# Shaping a minibinder for an Acidobacteriota four-helix bundle protein

The target, a four-helix bundle protein from an Acidobacteriota bacterium, or possibly one domain of it: MSGKYEDLKVWQKAFQLTLLVYKETQCFPRHEMYGLTNQLRRAAVSIPSNIAEGKGKTSDRDFAVFLCHSRASLHELETQSLIAEQLGYWQGTAAAAVKSLTAKTGKMLNGLISAMRPDRAERKPLKAVG

The starting binder, 68 residues long: MSLAQEALQDFLKDAEARGLTRLAERVRKGLNNPKKVKAFEKFLNAGYDTVDDALDAAEDVLKVFAKQ

The predicted pose of the binder on its target:
Amino acid sequence: MSGKYEDLKVWQKAFQLTLLVYKETQCFPRHEMYGLTNQLRRAAVSIPSNIAEGKGKTSDRDFAVFLCHSRASLHELETQSLIAEQLGYWQGTAAAAVKSLTAKTGKMLNGLISAMRPDRAERKPLKAVG
Amino acid sequence: MSLAQEALQDFLKDAEARGLTRLAERVRKGLNNPKKVKAFEKFLNAGYDTVDDALDAAEDVLKVFAKQ
Repeated sequence: MSGKYEDLKVWQKAFQLTLLVYKETQCFPRHEMYGLTNQLRRAAVSIPSNIAEGKGKTSDRDFAVFLCHSRASLHELETQSLIAEQLGYWQGTAAAAVKSLTAKTGKMLNGLISAMRPDRAERKPLKAVG
Repeated sequence: MSLAQEALQDFLKDAEARGLTRLAERVRKGLNNPKKVKAFEKFLNAGYDTVDDALDAAEDVLKVFAKQ
């Protein structure tokens, strides 16, 4: 069921991204604790969790569904990160580090999701048979 | 409760909600291991001059978390 998701590079990057989000949201204003800070942290936690949940499924098609959920959470994080920058909460190295890991994680998610699609034209089952 | 403990607790709650029993057990063991919590705290409190240094530090925390 679970297990081998720790070996996935995309899970490792998503985990590291989550740590970085917690680190870099510490300096957000206190009035954001139940607003933007909470939203960023929840989106970040969902990314590795969806990957782990999908890896525990029995088919590549089901895995791909959870990888798409993880990508949606990453896009949510990305939007909220832009808002944080526009509000002046993030800048410099902090903003760049979050952007770098978001981009790396997104690239890996896209590649893995594409690998689950045997025929692009038909968009049929995302199962890959070994 | 420290930010490190809060982060690990959030991971634990999310893993439990999804029925990810192996991940939940690993996170719970980390939460109960003062050295692993301290490694998270160190990362959360550290300053880094470059993006690469921050990313390397995050990877090091993952390695500590994964160690039994």

The site lies on the target's helices. Target Y5, W11, F15, L19, Y22 and V45 offer aromatic and aliphatic surface, alongside polar target residues such as K23, Q26, S49 and E53. Another stretch runs from target T93 to K104.

Every structure and binding outcome here comes from calculation, and none from experiment. Each design edits the parent sequence, meaning the best so far. Residues belong to the binder unless marked as the target's.

## 1. L3→K and R26→F

Q: In helix 1, L3 rests on target Y22 and Q26. In helix 2, R26 forms a salt bridge with target E6. What do L3→K and R26→F do?

A: Predicted affinity is much lower. The binder cannot be placed reliably, so contacts cannot show which edit is responsible.

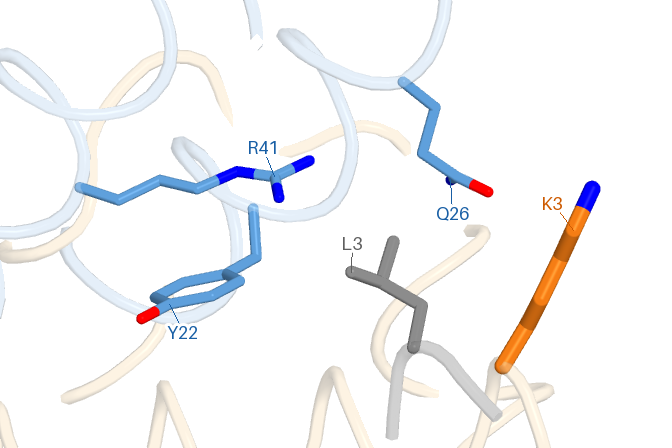
L3→K overlaid on the parent pose near target Y22, Q26 and R41, with the old side chain gray, the new orange and target residues blue. Each close-up shows one of several predicted models, with close polar atoms joined by dashes; the discussion ignores those that don't recur across predictions.

## 2. F43→Y and L55→S

Q: F43 in helix 3 lies against target L19, L20 and K23, and L55 in helix 4 meets target L101. How do the more polar F43→Y and L55→S fare?

A: The calculation strongly disfavors them. Y43 keeps the old contacts, while S55 only grazes target Q16 and L101, so lost packing at 55 is a plausible cause.

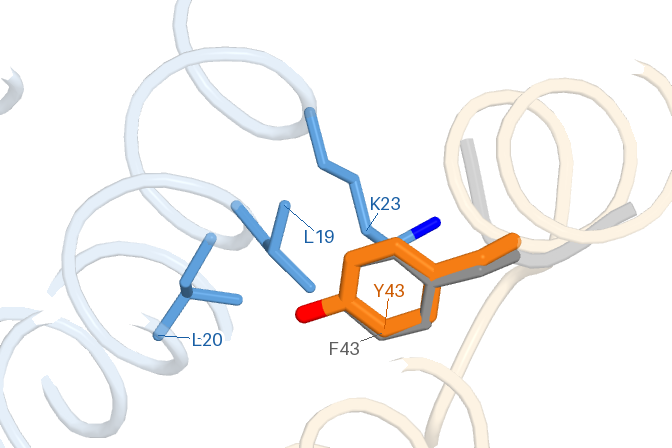
F43→Y beside target L19, L20 and K23.

## 3. E6→P and L23→F

Q: E6 in helix 1 brushes target R41. L23 in helix 2 leans on target Y5 and makes a backbone hydrogen bond to it. What follows from E6→P and L23→F?

A: Predicted affinity is far lower. The binder sits differently, and neither new residue holds a contact. Proline may disturb the helix, or the rigid ring may fit poorly.

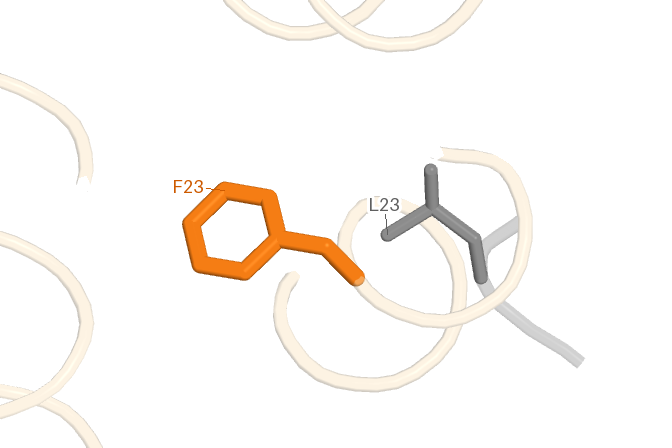
L23→F, with the parent overlaid on the new pose.

## 4. A7→L, F43→V and L62→Y

Q: A7 in helix 1 touches target Y22, F43 covers target L19, L20 and K23, and L62 in helix 4 meets target W11, Q12, F15 and Q16. What about A7→L, F43→V and L62→Y?

A: This design is disfavored by the calculation. L7 adds target L19, and Y62 hydrogen-bonds to target Q12 and the target E6 backbone, but V43 retains only target L19. Losing the ring at 43 may outweigh the gains.

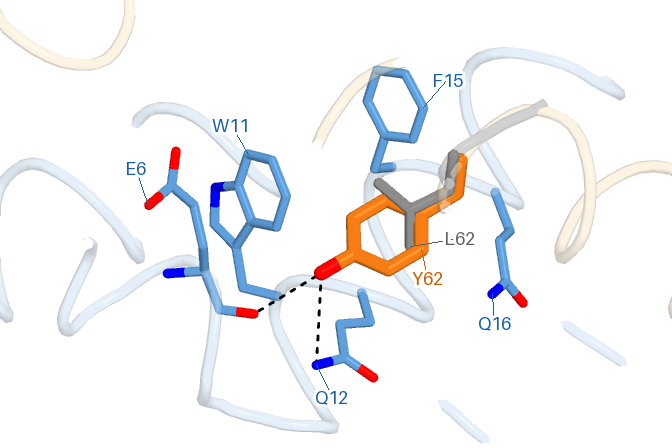
L62→Y among target E6, W11, Q12, F15 and Q16.

## 5. L3→Q, Y48→S and E59→H

Q: L3 meets target Y22 and Q26, loop residue Y48 lies along target K23, and E59 in helix 4 skims target Q16. Where do L3→Q, Y48→S and E59→H lead?

A: To lower predicted affinity. H59 settles against target Q16, but Q3 and S48 make only faint contact, and D10 loses its hydrogen bond to target Y22. Thinner coverage of target Y22 and K23 may be the cost.

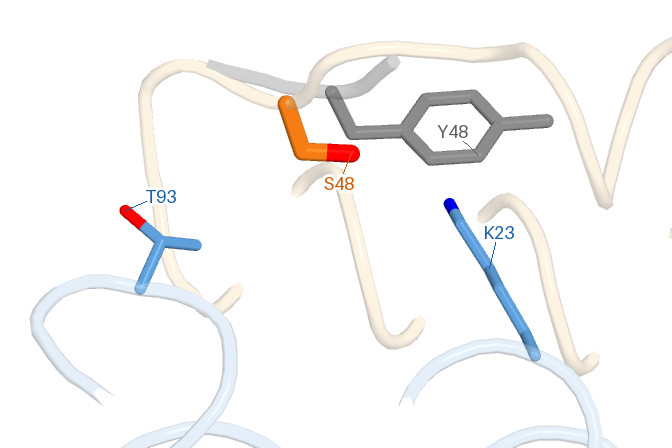
Y48→S near target K23 and T93.

## 6. A46→W and Y48→Q

Q: In the loop after helix 3, A46 makes a backbone hydrogen bond to target K23, which Y48 also touches. How do A46→W and Y48→Q compare?

A: They are strongly disfavored by the calculation, which finds no dependable placement for the binder. Contacts therefore offer no explanation.

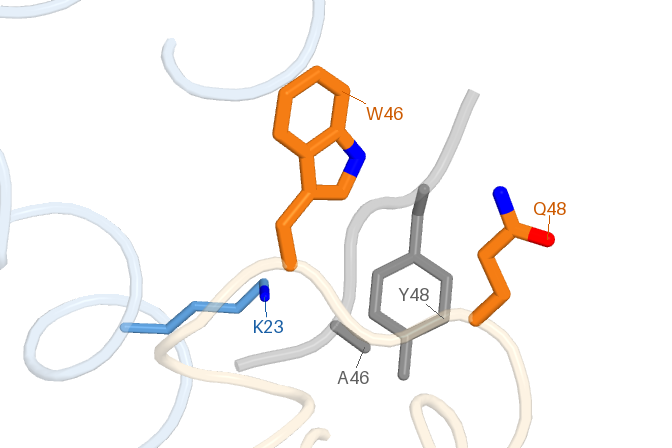
A46→W and Y48→Q overlaid on the parent pose beside target K23.

## 7. R18→Q and L23→M

Q: R18 in helix 1 touches target S49, hydrogen-bonds to target N50 and pairs with target E53. L23 sits on target Y5. What happens with R18→Q and L23→M?

A: Predicted affinity is much higher, and both edits enter the parent sequence. Q18 hydrogen-bonds to target S46, and M23 reaches target W11, F15, S49 and A52. Nearby, T21 and R22 gain hydrogen bonds to target E53 and A52, respectively, while L3 loses its contacts. Flexible methionine may help helix 2 settle against the aromatic patch, though the two edits are not separated.

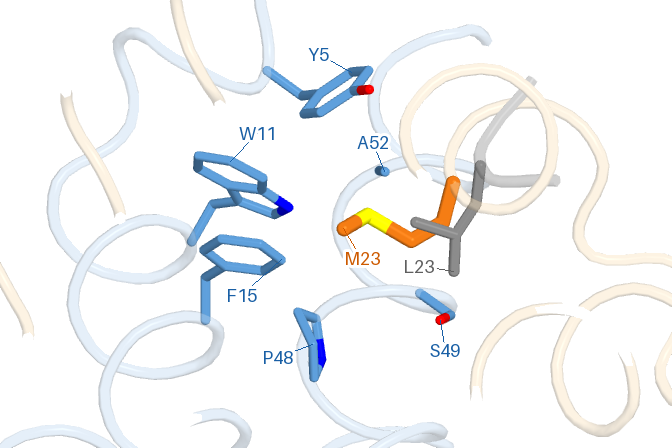
L23→M with target Y5, W11, F15, P48, S49 and A52, the parent overlaid on the new pose.

## 8. A7→L, Q18→N and M23→L

Q: A7 meets target Y22, Q18 bonds to target S46, and M23 lies against the patch around target W11 and F15. What comes of A7→L, Q18→N and M23→L?

A: Much lower predicted affinity. L7 stays on target Y22, but N18 disengages, L23 merely grazes target Y5, and backbone bonds from T21 and R22 to target E53 disappear. Helix 2 seems to lose its seating.

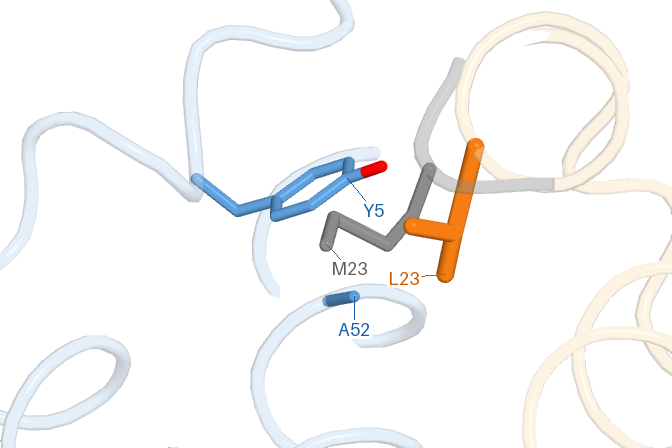
M23→L near target Y5 and A52, the parent overlaid on the new pose.

## 9. A7→W and L20→H

Q: A7 touches target Y22, while L20, in the loop after helix 1, covers target S49, N50 and E53. How do A7→W and L20→H perform?

A: The calculation disfavors them. W7 adds target Q26, and H20 moves toward target V45 and S46, hydrogen-bonding to the serine. T21 and R22 lose bonds to target E53 and A52, suggesting that the rearranged loop gives up more than it gains.

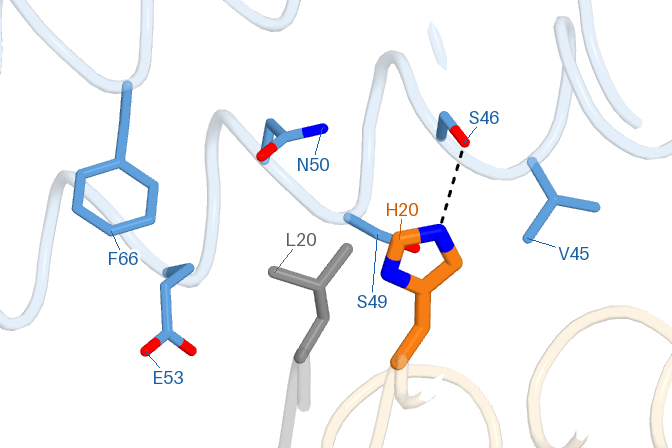
L20→H with target V45, S46, S49, N50, E53 and F66.

## 10. A7→Q and F11→M

Q: A7 faces target Y22, and a turn along helix 1, F11 presses on target F15, T18 and V45. What is the effect of A7→Q and F11→M?

A: Predicted affinity is higher, and both edits carry forward. Q7 keeps target Y22, M11 trades target F15 for Y22, and M23 gains target P48. A flexible chain at 11 may fit between the target's helices more easily than a ring, although Q7 could also contribute.

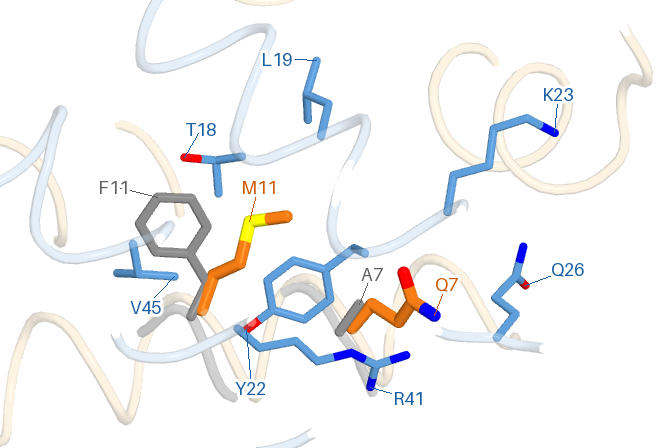
F11→M and A7→Q with target T18, L19, Y22, K23, Q26, R41 and V45.

## 11. R26→F, A54→V and L55→E

Q: R26 pairs with target E6. In helix 4, A54 skims target A97, and L55 rests on target A97 and L101. What do R26→F, A54→V and L55→E bring?

A: The design is strongly disfavored by the calculation. The binder adopts another pose, in which none of the edited residues keeps a contact, so the cause cannot be assigned.

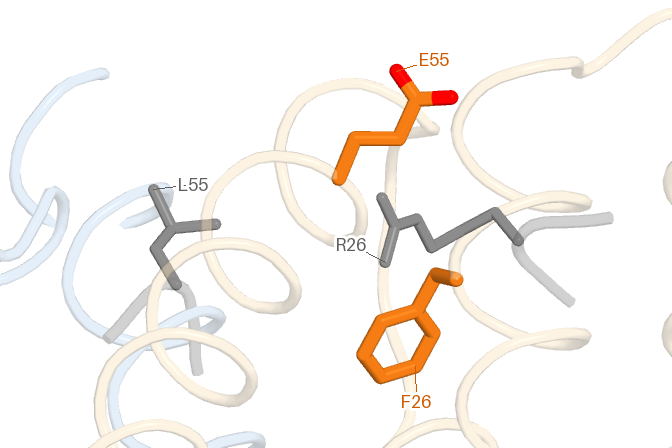
L55→E and R26→F, with the parent overlaid on the new pose.

## 12. R22→V, R26→Y and L55→E

Q: R22 in helix 2 touches target Y5 and A52, with backbone bonds to target Y5 and E53. R26 pairs with target E6, and L55 meets target A97 and L101. What about R22→V, R26→Y and L55→E?

A: The calculation favors this design, and all three edits join the parent sequence. V22 fits against target Y5, A52 and E53, while Y26 spreads over target Y5, E6, W11 and F15. E55 keeps target L101 and adds a hydrogen bond to target S100 and a salt bridge to target K104. Aromatic packing and charge pairing may both help. Evidently E55 is tolerable in this setting, despite design 11.

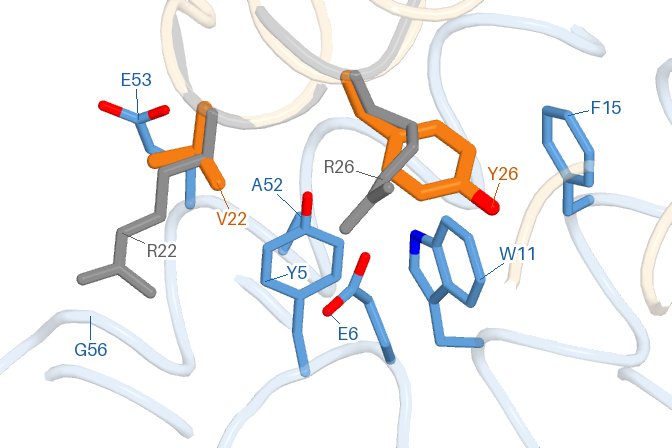
R22→V and R26→Y with target Y5, E6, W11, F15, A52, E53 and G56.

## 13. Q7→P and E55→Q

Q: Q7 lies on target Y22, and E55 engages target S100, L101 and K104. How do Q7→P and E55→Q fare?

A: Predicted affinity is lower. Q55 hydrogen-bonds to target S100 and K104 but cannot form the salt bridge. P7 hardly reaches target Y22, and D10 lets go of it. Both the lost charge and proline's strain on helix 1 are plausible causes.

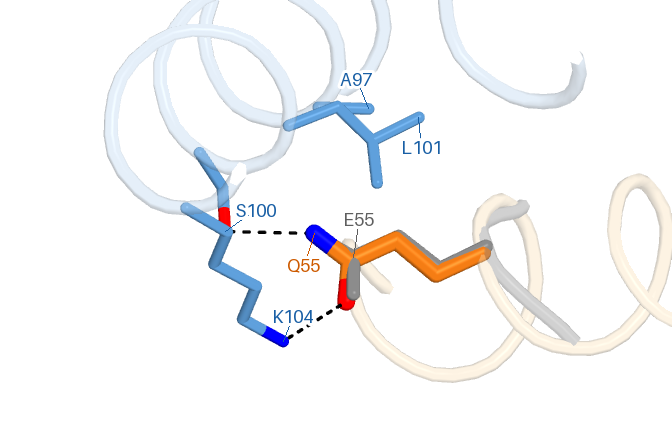
E55→Q beside target A97, S100, L101 and K104.

## 14. D14→N, Q18→N and E59→Q

Q: D14 in helix 1 contacts target R42 and V45, Q18 bonds to target S46, and E59 rests on target Q16. What follows from D14→N, Q18→N and E59→Q?

A: Predicted affinity is about the same. N14 gains a hydrogen bond to target Y22, while N18 loses contact and Q59 loosens. Either the changes offset one another or these polar contacts matter little.

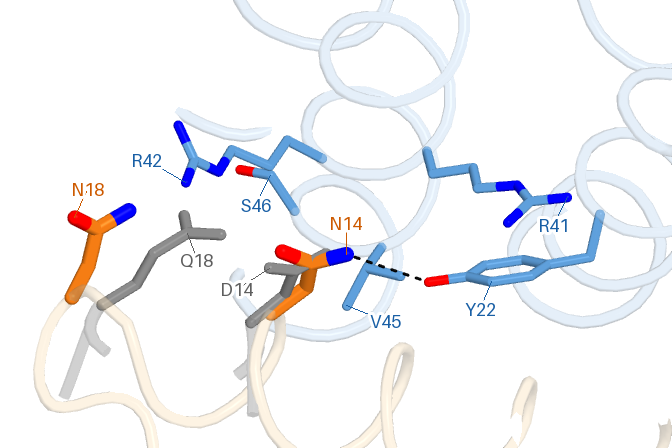
D14→N and Q18→N with target Y22, R41, R42, V45 and S46.

## 15. V22→E and M23→N

Q: V22 meets target Y5, A52 and E53, and M23 covers target W11, F15, P48 and S49. What happens when V22→E and M23→N make both polar?

A: The calculation has no clear preference, so the parent sequence stays. E22 retains valine's partners. N23 gives up target F15 but hydrogen-bonds to target W11 and S49, which may repay the lost packing.

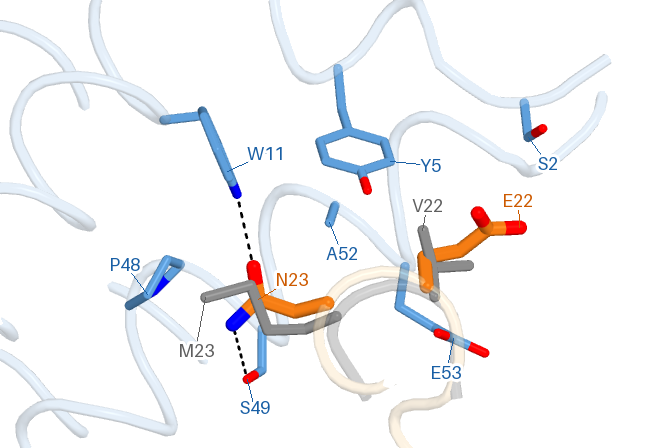
M23→N and V22→E with target S2, Y5, W11, P48, S49, A52 and E53.

## 16. A46→S, L62→V and F65→K

Q: A46 has a backbone bond to target K23. In helix 4, L62 meets target W11, Q12, F15 and Q16, and F65 leans on target F15. Where do A46→S, L62→V and F65→K lead?

A: To much lower predicted affinity. The pose shifts, S46 and V62 come away, and K65 reaches target D60, A115 and M116 instead. Removing hydrophobic cover from target F15 probably loosens helix 4.

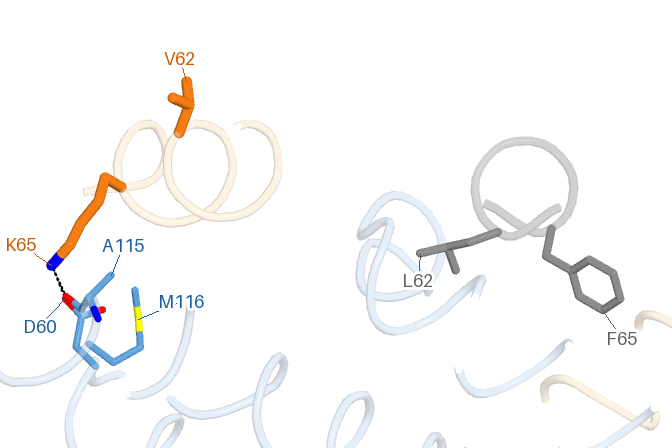
L62→V and F65→K with target D60, A115 and M116, the parent overlaid on the new pose.

## 17. Q7→Y and D10→S

Q: In helix 1, Q7 and D10 both touch target Y22, and D10 hydrogen-bonds to it. What do Q7→Y and D10→S change?

A: Predicted affinity is essentially level, and neither edit is kept. S10 preserves the hydrogen bond, suggesting that a charge is unnecessary there. Y7 adds target Q26 and R41, with no evident net benefit.

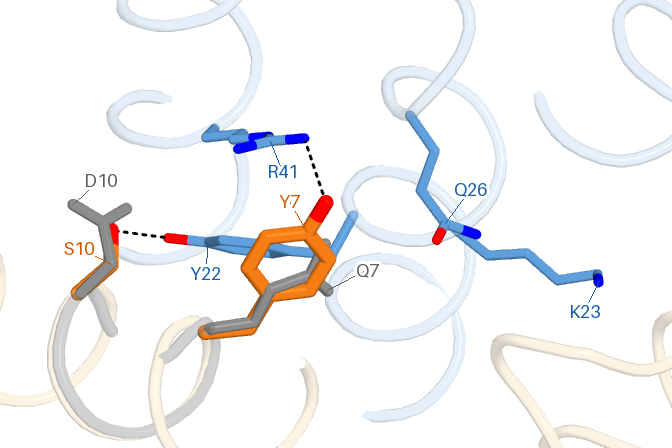
Q7→Y and D10→S near target Y22, K23, Q26 and R41.

## 18. L44→Q and V61→M

Q: L44 in helix 3 meets target K23 and Q26 through packing and backbone bonds, and V61 in helix 4 touches target L19. How do L44→Q and V61→M compare?

A: They are disfavored by the calculation. Both keep their partners, and Q44 even adds a hydrogen bond to target Q26, so the contacts leave this result unexplained.

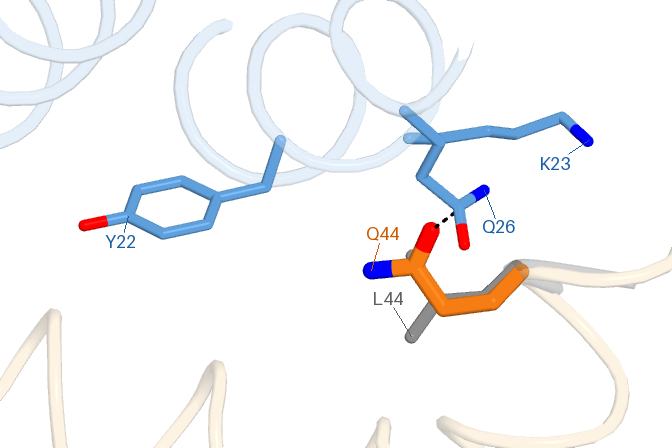
L44→Q beside target Y22, K23 and Q26.

## 19. D14→S, M23→Y and V51→I

Q: D14 touches target R42 and V45, M23 covers the patch around target W11 and F15, and V51 in helix 4 meets target A96 and A97. What comes of D14→S, M23→Y and V51→I?

A: Predicted affinity hardly moves, and the parent sequence stands. Y23 adds target V45 and I51 keeps its partners, while S14 loses target R42 and L62 loses target W11. Gains and losses may cancel.

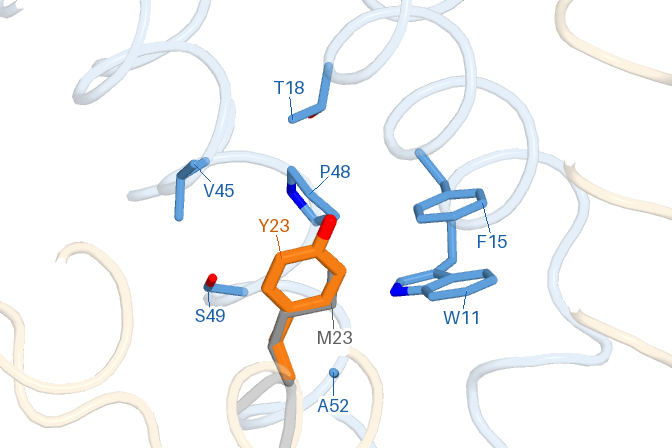
M23→Y among target W11, F15, T18, V45, P48, S49 and A52.

## What this target wants from a binder

Design 12 is the best overall, with much higher predicted affinity than the start. It carries A7→Q, F11→M, R18→Q, R22→V, L23→M, R26→Y and L55→E.

Its sequence: MSLAQEQLQDMLKDAEAQGLTVMAEYVRKGLNNPKKVKAFEKFLNAGYDTVDDAEDAAEDVLKVFAKQ

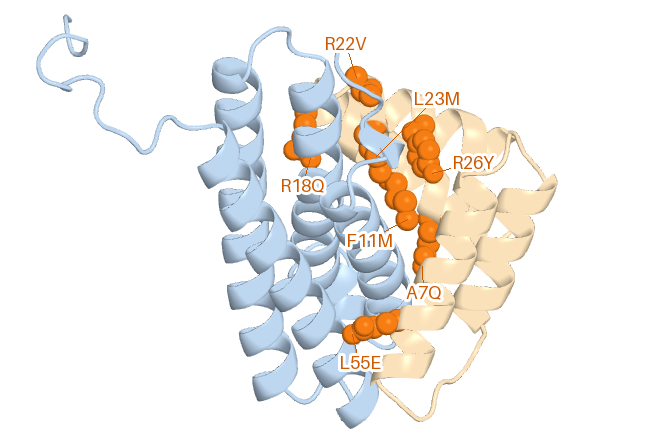
The final complex, with the target pale blue, the binder pale orange and side chains that differ from the start as orange spheres.

Because the edits come in groups, preferences at single positions are inferences. The predictions favor covering target W11 and F15 with M23 and Y26 from helix 2, joined by the large hydrophobic L62 and F65 from helix 4. Position 23 appears to need a side chain that engages this patch, whether by packing, like methionine or tyrosine, or by hydrogen bonding, like asparagine. Beside it, they favor leucine at 20 and backbone bonds from 21 and 22 to target E53.

Around target L19, Y22 and K23, the predictions favor flexible M11, a hydrogen-bonding residue at 10, rings at 43 and 48, and aliphatic L44 and V61. At 55, they favor glutamate, which is long enough to touch target L101 while pairing with target K104. Positions 14 and 51 appear more forgiving.

The calculation disfavors designs that put proline in helix 1, phenylalanine at 23 or 26, leucine at 23 or histidine at 20, and those that shrink the side chains at 43, 48, 55 or 62. It also disfavors several that gain a hydrogen bond while giving up established packing.